Researcher: The target is a flavodoxin-like domain-containing protein from Enterocloster citroniae.

Target sequence: MISAAVETGAKARNGKKILIACFSNTGNTLRVAKVIRRITGGTLCVIYPWQPYPSEYCKLKKQAEKEIRENHRPRLLPFETIPEGYDVIFIGTPCWRGRISPPAASFLERIQTDGKIVIPFCTHRGEERGCVEQDIAVLCPNAQVQAGFHVTNAGGDRIAEELESWIQGLQRQGMDKIK

Starting minibinder: MSREEAHELLRLYHSILRKAQDKGDKGLAKRLREIKEIHAEGMETGDPELLEEALKRFDEFYRRNIAQ

Backbone model:
Amino acid sequence: MISAAVETGAKARNGKKILIACFSNTGNTLRVAKVIRRITGGTLCVIYPWQPYPSEYCKLKKQAEKEIRENHRPRLLPFETIPEGYDVIFIGTPCWRGRISPPAASFLERIQTDGKIVIPFCTHRGEERGCVEQDIAVLCPNAQVQAGFHVTNAGGDRIAEELESWIQGLQRQGMDKIK
Amino acid sequence: MSREEAHELLRLYHSILRKAQDKGDKGLAKRLREIKEIHAEGMETGDPELLEEALKRFDEFYRRNIAQ
């Protein structure tokens, strides 16, 4: 389990270890983030855009298309947690039009990721294969960006088992290395 | 007001703003955006009077628009 392996290395460093940051409009990404928190013991940081997005899908899709085309970086609400105190950052986003959501992109531009391990997780409606990991790599050029986890909606009944297996795989890749 | 309470209120204002926007209630949304701006400024500057101003405006807003 990544939590146990990271705890052996990272928790010995006074609790500034794993941040789980996510933006979630309909709650799907947040539900996944909460399972990751349960597995890893990390600190959850919910990303809130200053202006809420519409809940209705057609309005959301139209706004997301415009913002992504324009490379928009929305203002965010103040963070409850200081993101720079962590070595490993899980970054969760819905996959909108195959891309990172603008609020998650804003978050990554506002924090220091140099030398950190950045681990993507994405939720989608099953419509598009994304390049969210590539978007994150561009936003975090001096971070060690890992292979991410992708799931339809909030996943099924086996989401916790799937996440645990994925996280164990990351631990075997030597997450103690920070670039 | 504690740091935790300030964040809780900001999230509350944000949540209600989202509902107002989803319903298309532009007047309600405008008032909540104004409250959020004052509150966020209070958090950023550490000015407790701004936080109290935002809460006072929210309390009046709540009585007029939500508690009814």
């Amino acid at each position: 389990m990544i939590s146990a392996a990271v705890e052996t290395g990272a928790k010995a460093r006074n609790g500034k270890k794993i941040l789980i940051a996510c933006f979630s409009n309909t709650g799907n990404t947040l539900r996944v983030a909460k399972v990751i928190r349960r597995i890893t013991g990390g600190t959850l940081c919910v990303i809130y855009p200053w202006q809420p997005y519409p809940s209705e899908y057609c309005k959301l899709k139209k706004q997301a298309e415009k913002e992504i085309r324009e490379n928009h970086r929305p203002r965010l609400l103040p963070f409850e947690t200081i993101p720079e105190g962590y070595d490993v950052i899980f970054i969760g986003t819905p996959c909108w039009r195959g891309r990172i959501s603008p609020p998650a992109a804003s978050f990554l531009e506002r924090i220091q990721t140099d030398g950190k391990i950045v681990i993507p997780f994405c939720t989608h409606r099953g419509e598009e294969r994304g390049c969210v990991e590539q978007d994150i790599a561009v936003l975090c050029p001096n971070a060690q960006v890992q292979a991410g986890f992708h799931v339809t909606n909030a996943g099924g009944d086996r989401i916790a088992e799937e996440l645990e297996s994925w996280i164990q795989g990351l631990q075997r890749q030597g997450m103690d290395k920070i670039k | 007001m504690s740091r935790e309470e300030a964040h809780e209120l900001l999230r509350l204002y944000h949540s209600i703003l989202r509902k107002a926007q989803d319903k298309g209630d532009k007047g309600l949304a405008k008032r909540l955006r104004e409250i959020k701006e004052i509150h966020a400024e209070g958090m950023e500057t550490g000015d407790p009077e701004l936080l109290e101003e935002a809460l006072k405006r929210f309390d009046e807003f709540y009585r007029r628009n939500i508690a009814q």

Modeller: Every structure and outcome here is a computed prediction, untested by experiment.

Researcher: Is the candidate with R3→K, H7→Q and A40→H worth synthesizing for tighter binding?

Modeller: No, it probably binds far worse. In the starting design, R3 hydrogen-bonds to the backbone of target F79 and E80, H7 lies against target P78 and E80, and A40 meets target W50. The candidate cannot be placed reliably, and no single substitution can be blamed.

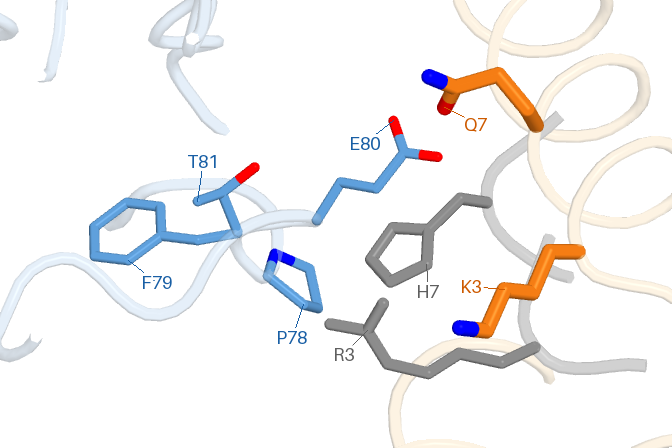
H7→Q and R3→K overlaid on the earlier pose near target P78, F79, E80 and T81, with old side chains gray, new ones orange and target residues blue. In every panel, a dashed line is a polar contact in that particular model; the discussion ignores those that don't recur across predictions.

Researcher: How does E37→D with A40→V compare with the incumbent?

Modeller: It probably outperforms it, and becomes the new incumbent. D37 gives up the salt bridge to target R75 and only grazes target W50, but V40 reaches target P78 as well as W50. Binder R18 and K36 also gain contact with target S55 and L77, respectively. Valine may fill a nonpolar gap, though its effect is not isolated.

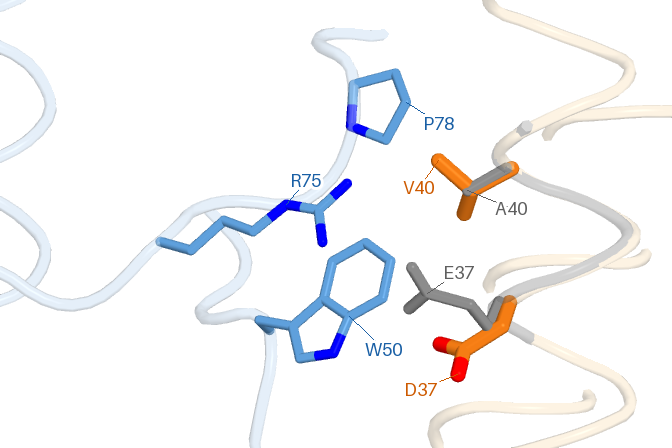
A40→V and E37→D with target W50, R75 and P78.

Researcher: Does D22→E weaken binding?

Modeller: Yes, greatly, in the prediction. D22 hydrogen-bonds to both the backbone and side chain of target S55, whereas the E22 candidate has no dependable pose. The charge is unchanged, so I infer that the extra methylene spoils the geometry.

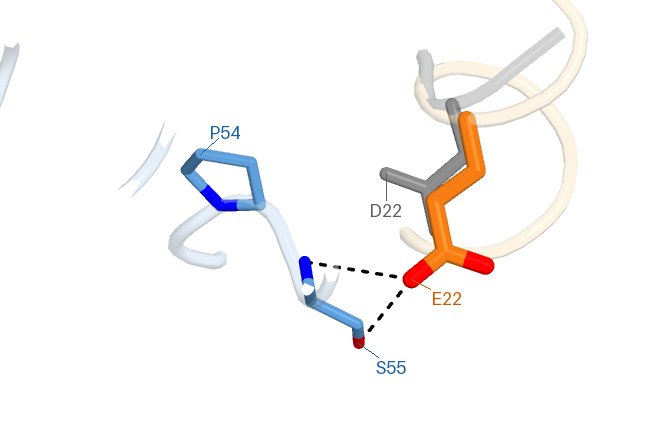
D22→E with target P54 and S55.

Researcher: Tag L10→R as better, worse or tie.

Modeller: Predicted worse, by a wide margin. L10 in the binder's first helix rests against target L77 and P78, and with arginine no convincing complex forms. That greasy patch probably offers nothing to compensate a buried charge.

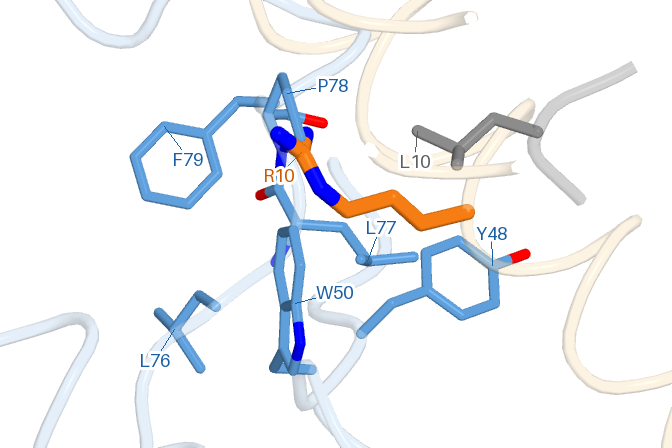
L10→R overlaid on the earlier pose, with target Y48, W50 and L76 through F79.

Researcher: Would R18→H with V40→F be worth making?

Modeller: No, expect much weaker binding. R18 hydrogen-bonds to target N25, S55 and the Y53 backbone while touching P52, and V40 sits against target W50 and P78. The candidate's position is uncertain. Histidine lacks arginine's reach and phenylalanine may crowd its site, so either could be responsible.

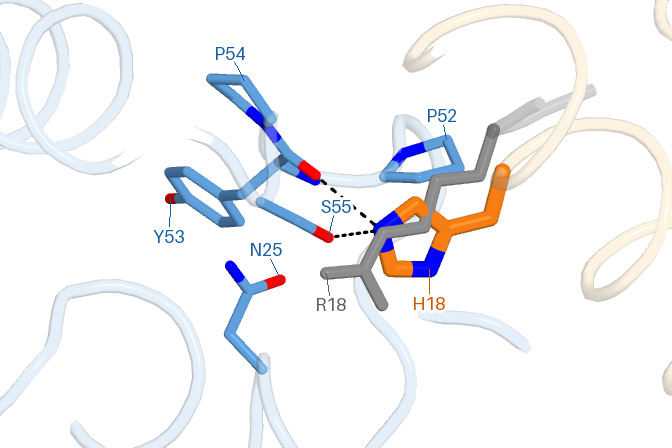
R18→H with target N25 and P52 through S55.

Researcher: Evaluate R11→K against the incumbent.

Modeller: It probably matches it, so R11 stays. Lysine keeps both the contact with target Y48 and the salt bridge to target E80, and also leans on E80. A long, positive side chain appears to be enough here.

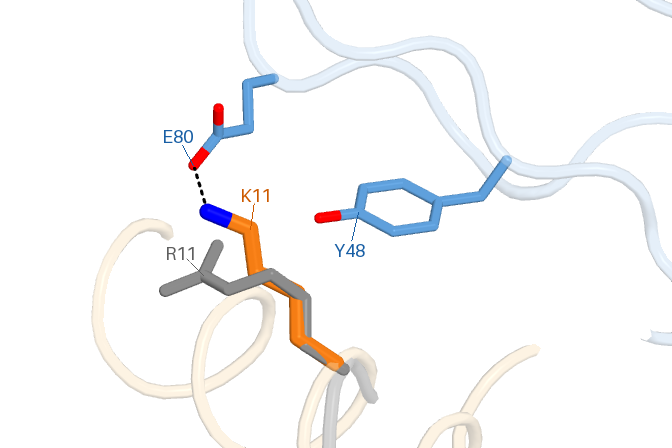
R11→K with target Y48 and E80.

Researcher: Do Q21→W and D37→F weaken binding?

Modeller: Yes, they are predicted to. Q21 only brushes target Q51 and P52, and D37 brushes target W50. W21 now settles against Q51 and F37 against W50. Binder H14 gains target Y48 and P49, while binder K36 loses target L77. These contacts do not readily explain the decline, but added aromatic surface is evidently no guarantee of improvement.

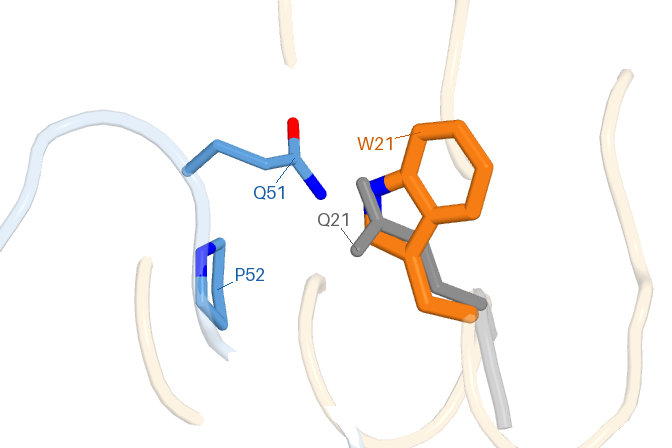
Q21→W with target Q51 and P52.

Researcher: Better, worse or tie for M43→I?

Modeller: Better, as modelled, and it becomes the incumbent. Both residues touch target P78 from the binder's second helix, so the contacts leave the gain unexplained. Perhaps the stiffer, branched isoleucine fits more snugly.

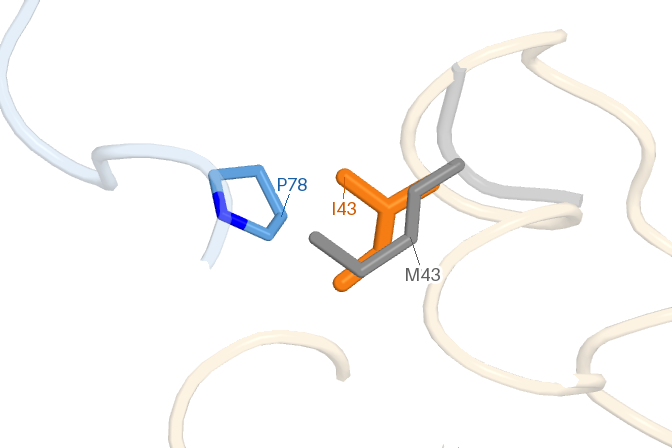
M43→I with target P78.

Researcher: With I43 in place, is L10→R worth synthesizing?

Modeller: No, it is again predicted to bind far worse. Leucine still covers target L77 and P78, and arginine again leaves the binder without a credible position. That supports the reading that this patch suits a hydrocarbon side chain.

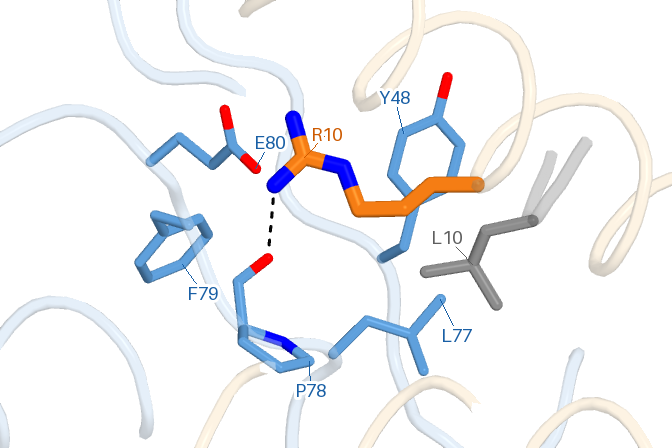
L10→R with target Y48 and L77 through E80.

Researcher: How do L10→M, H14→K and D22→E fare together?

Modeller: They probably fall far below the incumbent. L10 meets target L77 and P78, H14 meets target P52 and L77, and D22 bonds to target S55. The binder now adopts a different pose, in which none of the new residues keeps a lasting hold on the target. D22→E is damaging alone, so this says little about the other two.

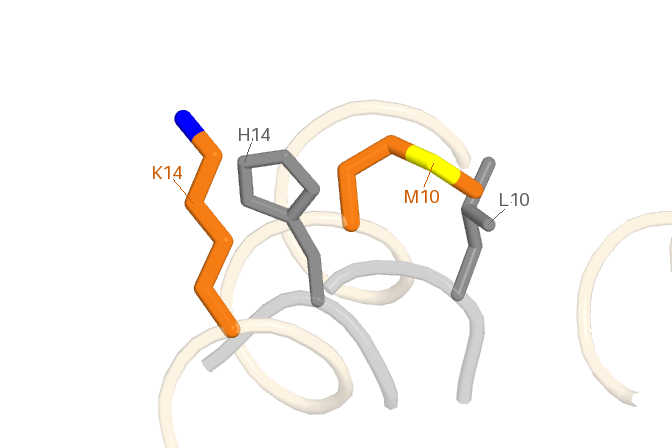
H14→K and L10→M, with the old binder overlaid on the new pose and no target residue near enough to draw.

Researcher: Does K36→D weaken binding?

Modeller: Yes, the predicted loss is large. K36 hydrogen-bonds to the backbone of target W50 and lies along target L77; with aspartate, the placement becomes unreliable. A short carboxylate is probably a poor neighbour for these nonpolar residues, and it cannot donate a hydrogen bond.

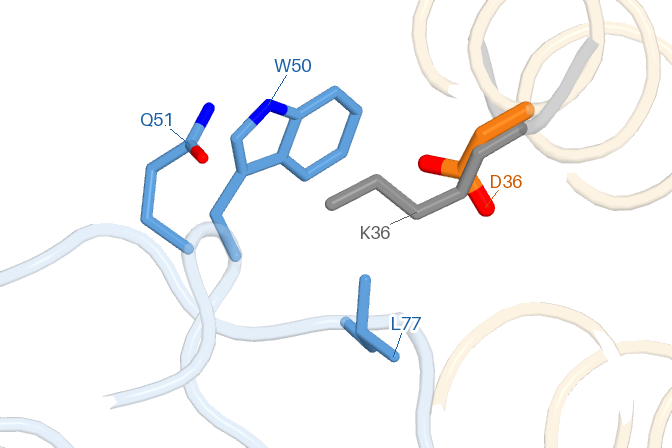
K36→D overlaid on the earlier pose, with target W50, Q51 and L77.

Researcher: What tag goes on R18→Y, Q21→M and E44→I?

Modeller: Far worse, by prediction. In the incumbent, R18 bonds to target N25, Y53 and S55, Q21 touches target P52, and E44 forms a salt bridge with target R75. No trustworthy pose emerges for the candidate. Losing those polar links is a plausible cause, though I cannot apportion it.

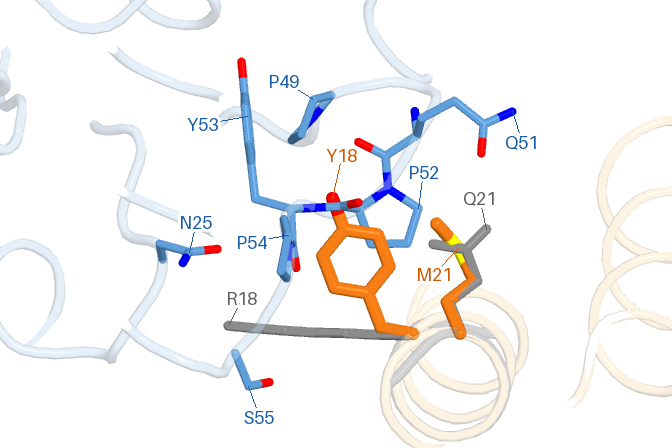
R18→Y and Q21→M overlaid on the earlier pose, with target N25, P49 and Q51 through S55.

Researcher: Is R3→K, H7→Q and V40→H worth making on the current incumbent?

Modeller: No, it likely binds far worse. As on the starting design, this combination leaves the pose unresolved. It alters R3's bonds to the target F79 and E80 backbone and H7's contact with target P78 and E80, while putting a polar ring where V40 meets target W50 and P78. Their effects remain inseparable.

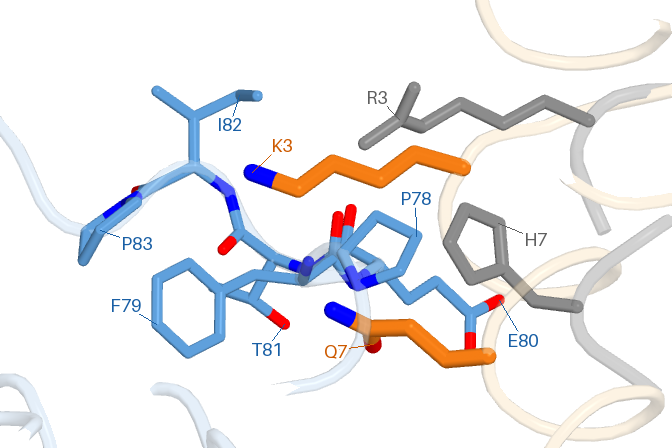
R3→K and H7→Q overlaid on the earlier pose, with target P78 through P83.

Researcher: Evaluate E4→Q with H7→N.

Modeller: It probably underperforms the incumbent. E4's faint contact with target E80 disappears, and N7 keeps E80 but loses target P78. Binder R3 also loses its bond to the target F79 backbone, although binder R11 gains contact with E80. Asparagine may be too small to cover the proline, but the substitutions are not separated.

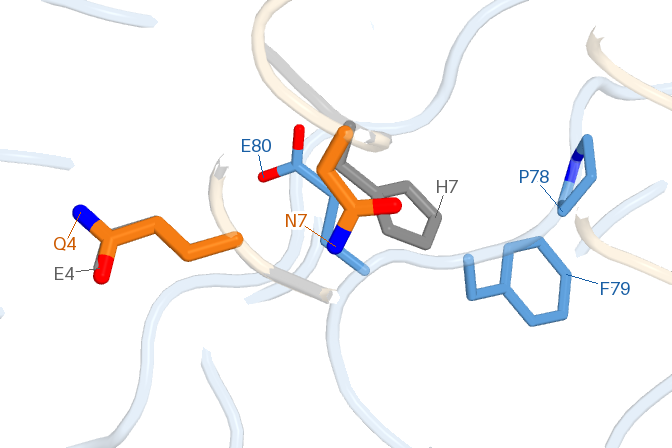
H7→N and E4→Q with target P78, F79 and E80.

Researcher: Do R3→S, R33→P and E44→Q weaken binding?

Modeller: Yes, severely, according to the prediction, which yields no well-defined complex. Serine probably cannot reach the target F79 and E80 backbone as R3 does, and glutamine lacks the charge for E44's salt bridge to target R75. R33 hardly meets target Q51, but proline could disrupt the binder's second helix. Any of these might contribute.

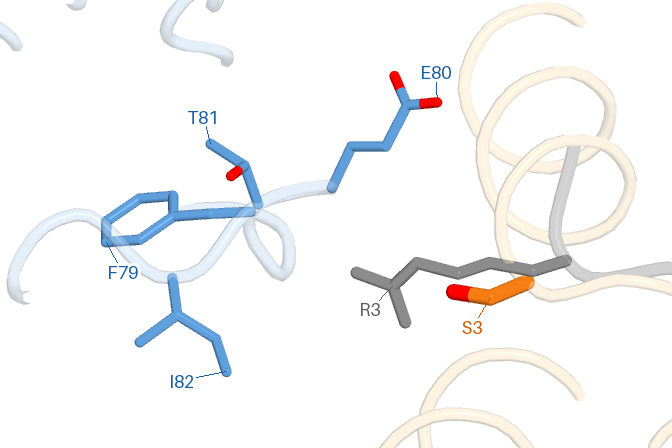
R3→S with target F79 through I82.

Researcher: Better, worse or tie for H7→F, K36→I and D37→E?

Modeller: Predicted better, so it takes over as incumbent. F7 keeps histidine's contacts with target P78 and E80 and adds target F79. I36 trades lysine's W50 backbone bond and L77 contact for packing against target W50. E37 restores the salt bridge to target R75 and a fuller contact with W50. Elsewhere, binder H14 gains target Y48 and a bond to the P49 backbone, while binder R18 loses some contact with target S55. The credit belongs to the set, but lysine's hydrogen bond is apparently dispensable here.

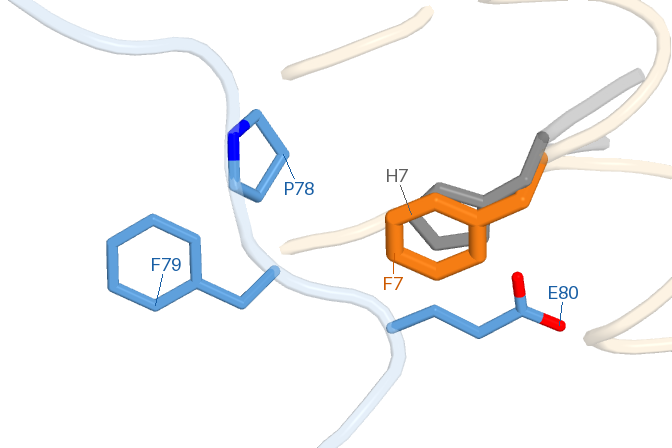
H7→F with target P78, F79 and E80.

Researcher: Is R31→M, D47→N and N65→H worth synthesizing?

Modeller: Probably not; predicted binding looks unchanged, and the incumbent stays. These positions lie in the binder's second helix, a loop and the third helix, and none engages the target consistently before or after. Binder Q21 gains a hydrogen bond to target Q51, with no evident benefit.

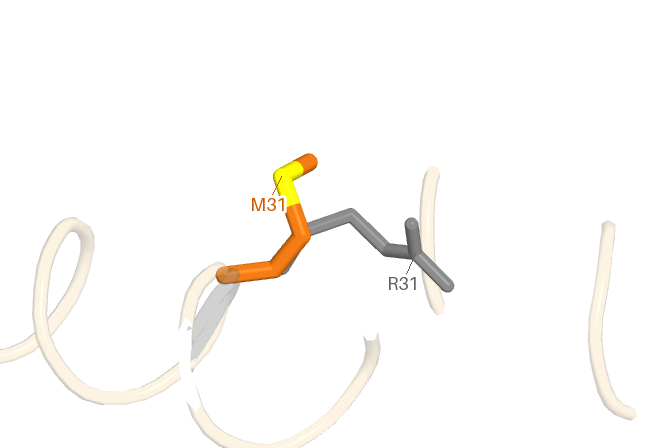
R31→M, with no target residue near enough to draw.

Researcher: Which design comes out best overall?

Modeller: The one carrying H7→F, K36→I, A40→V and M43→I, with position 37 back to glutamate. It is predicted to bind far better than the start, with a confidently modelled interface.

Final sequence: MSREEAFELLRLYHSILRKAQDKGDKGLAKRLREIIEIHVEGIETGDPELLEEALKRFDEFYRRNIAQ

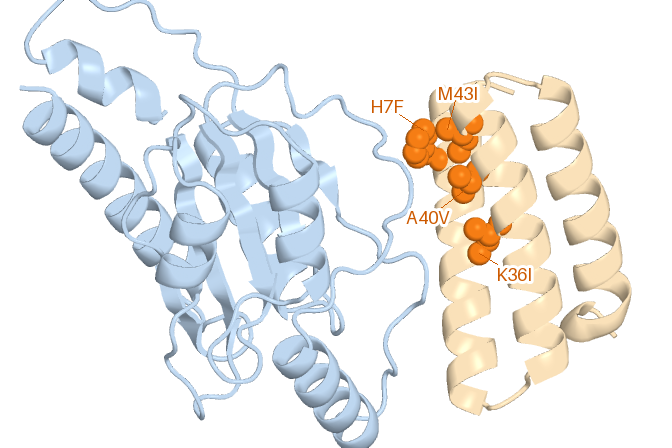
The final complex, with the target pale blue, the binder pale orange and side chains that differ from the start as orange spheres.

Researcher: What does this target want from a binder?

Modeller: The predictions favor two helices laid across its loops, with a nonpolar centre. That means binder L10 on target L77 and P78, F7 along target P78 to E80, and branched I36 and V40 against target W50. Binder H14 and L17 cover target P52. Isoleucine is also favored at binder position 43, although it is not among the final pose's contacts.

Around that centre, they favor polar side chains of the right reach. Binder R3 bonds to the target F79 and E80 backbone, arginine or lysine at 11 pairs with target E80, and E37 pairs with target R75. Binder R18 links target N25, Y53 and S55, Q21 bonds to the target P52 backbone, and the short D22 holds target S55.

They argue most directly against arginine at binder position 10, aspartate at 36 and glutamate at 22. Replacing R3 or R18, or putting a ring at 40, also looks risky, though that evidence comes only from combined substitutions.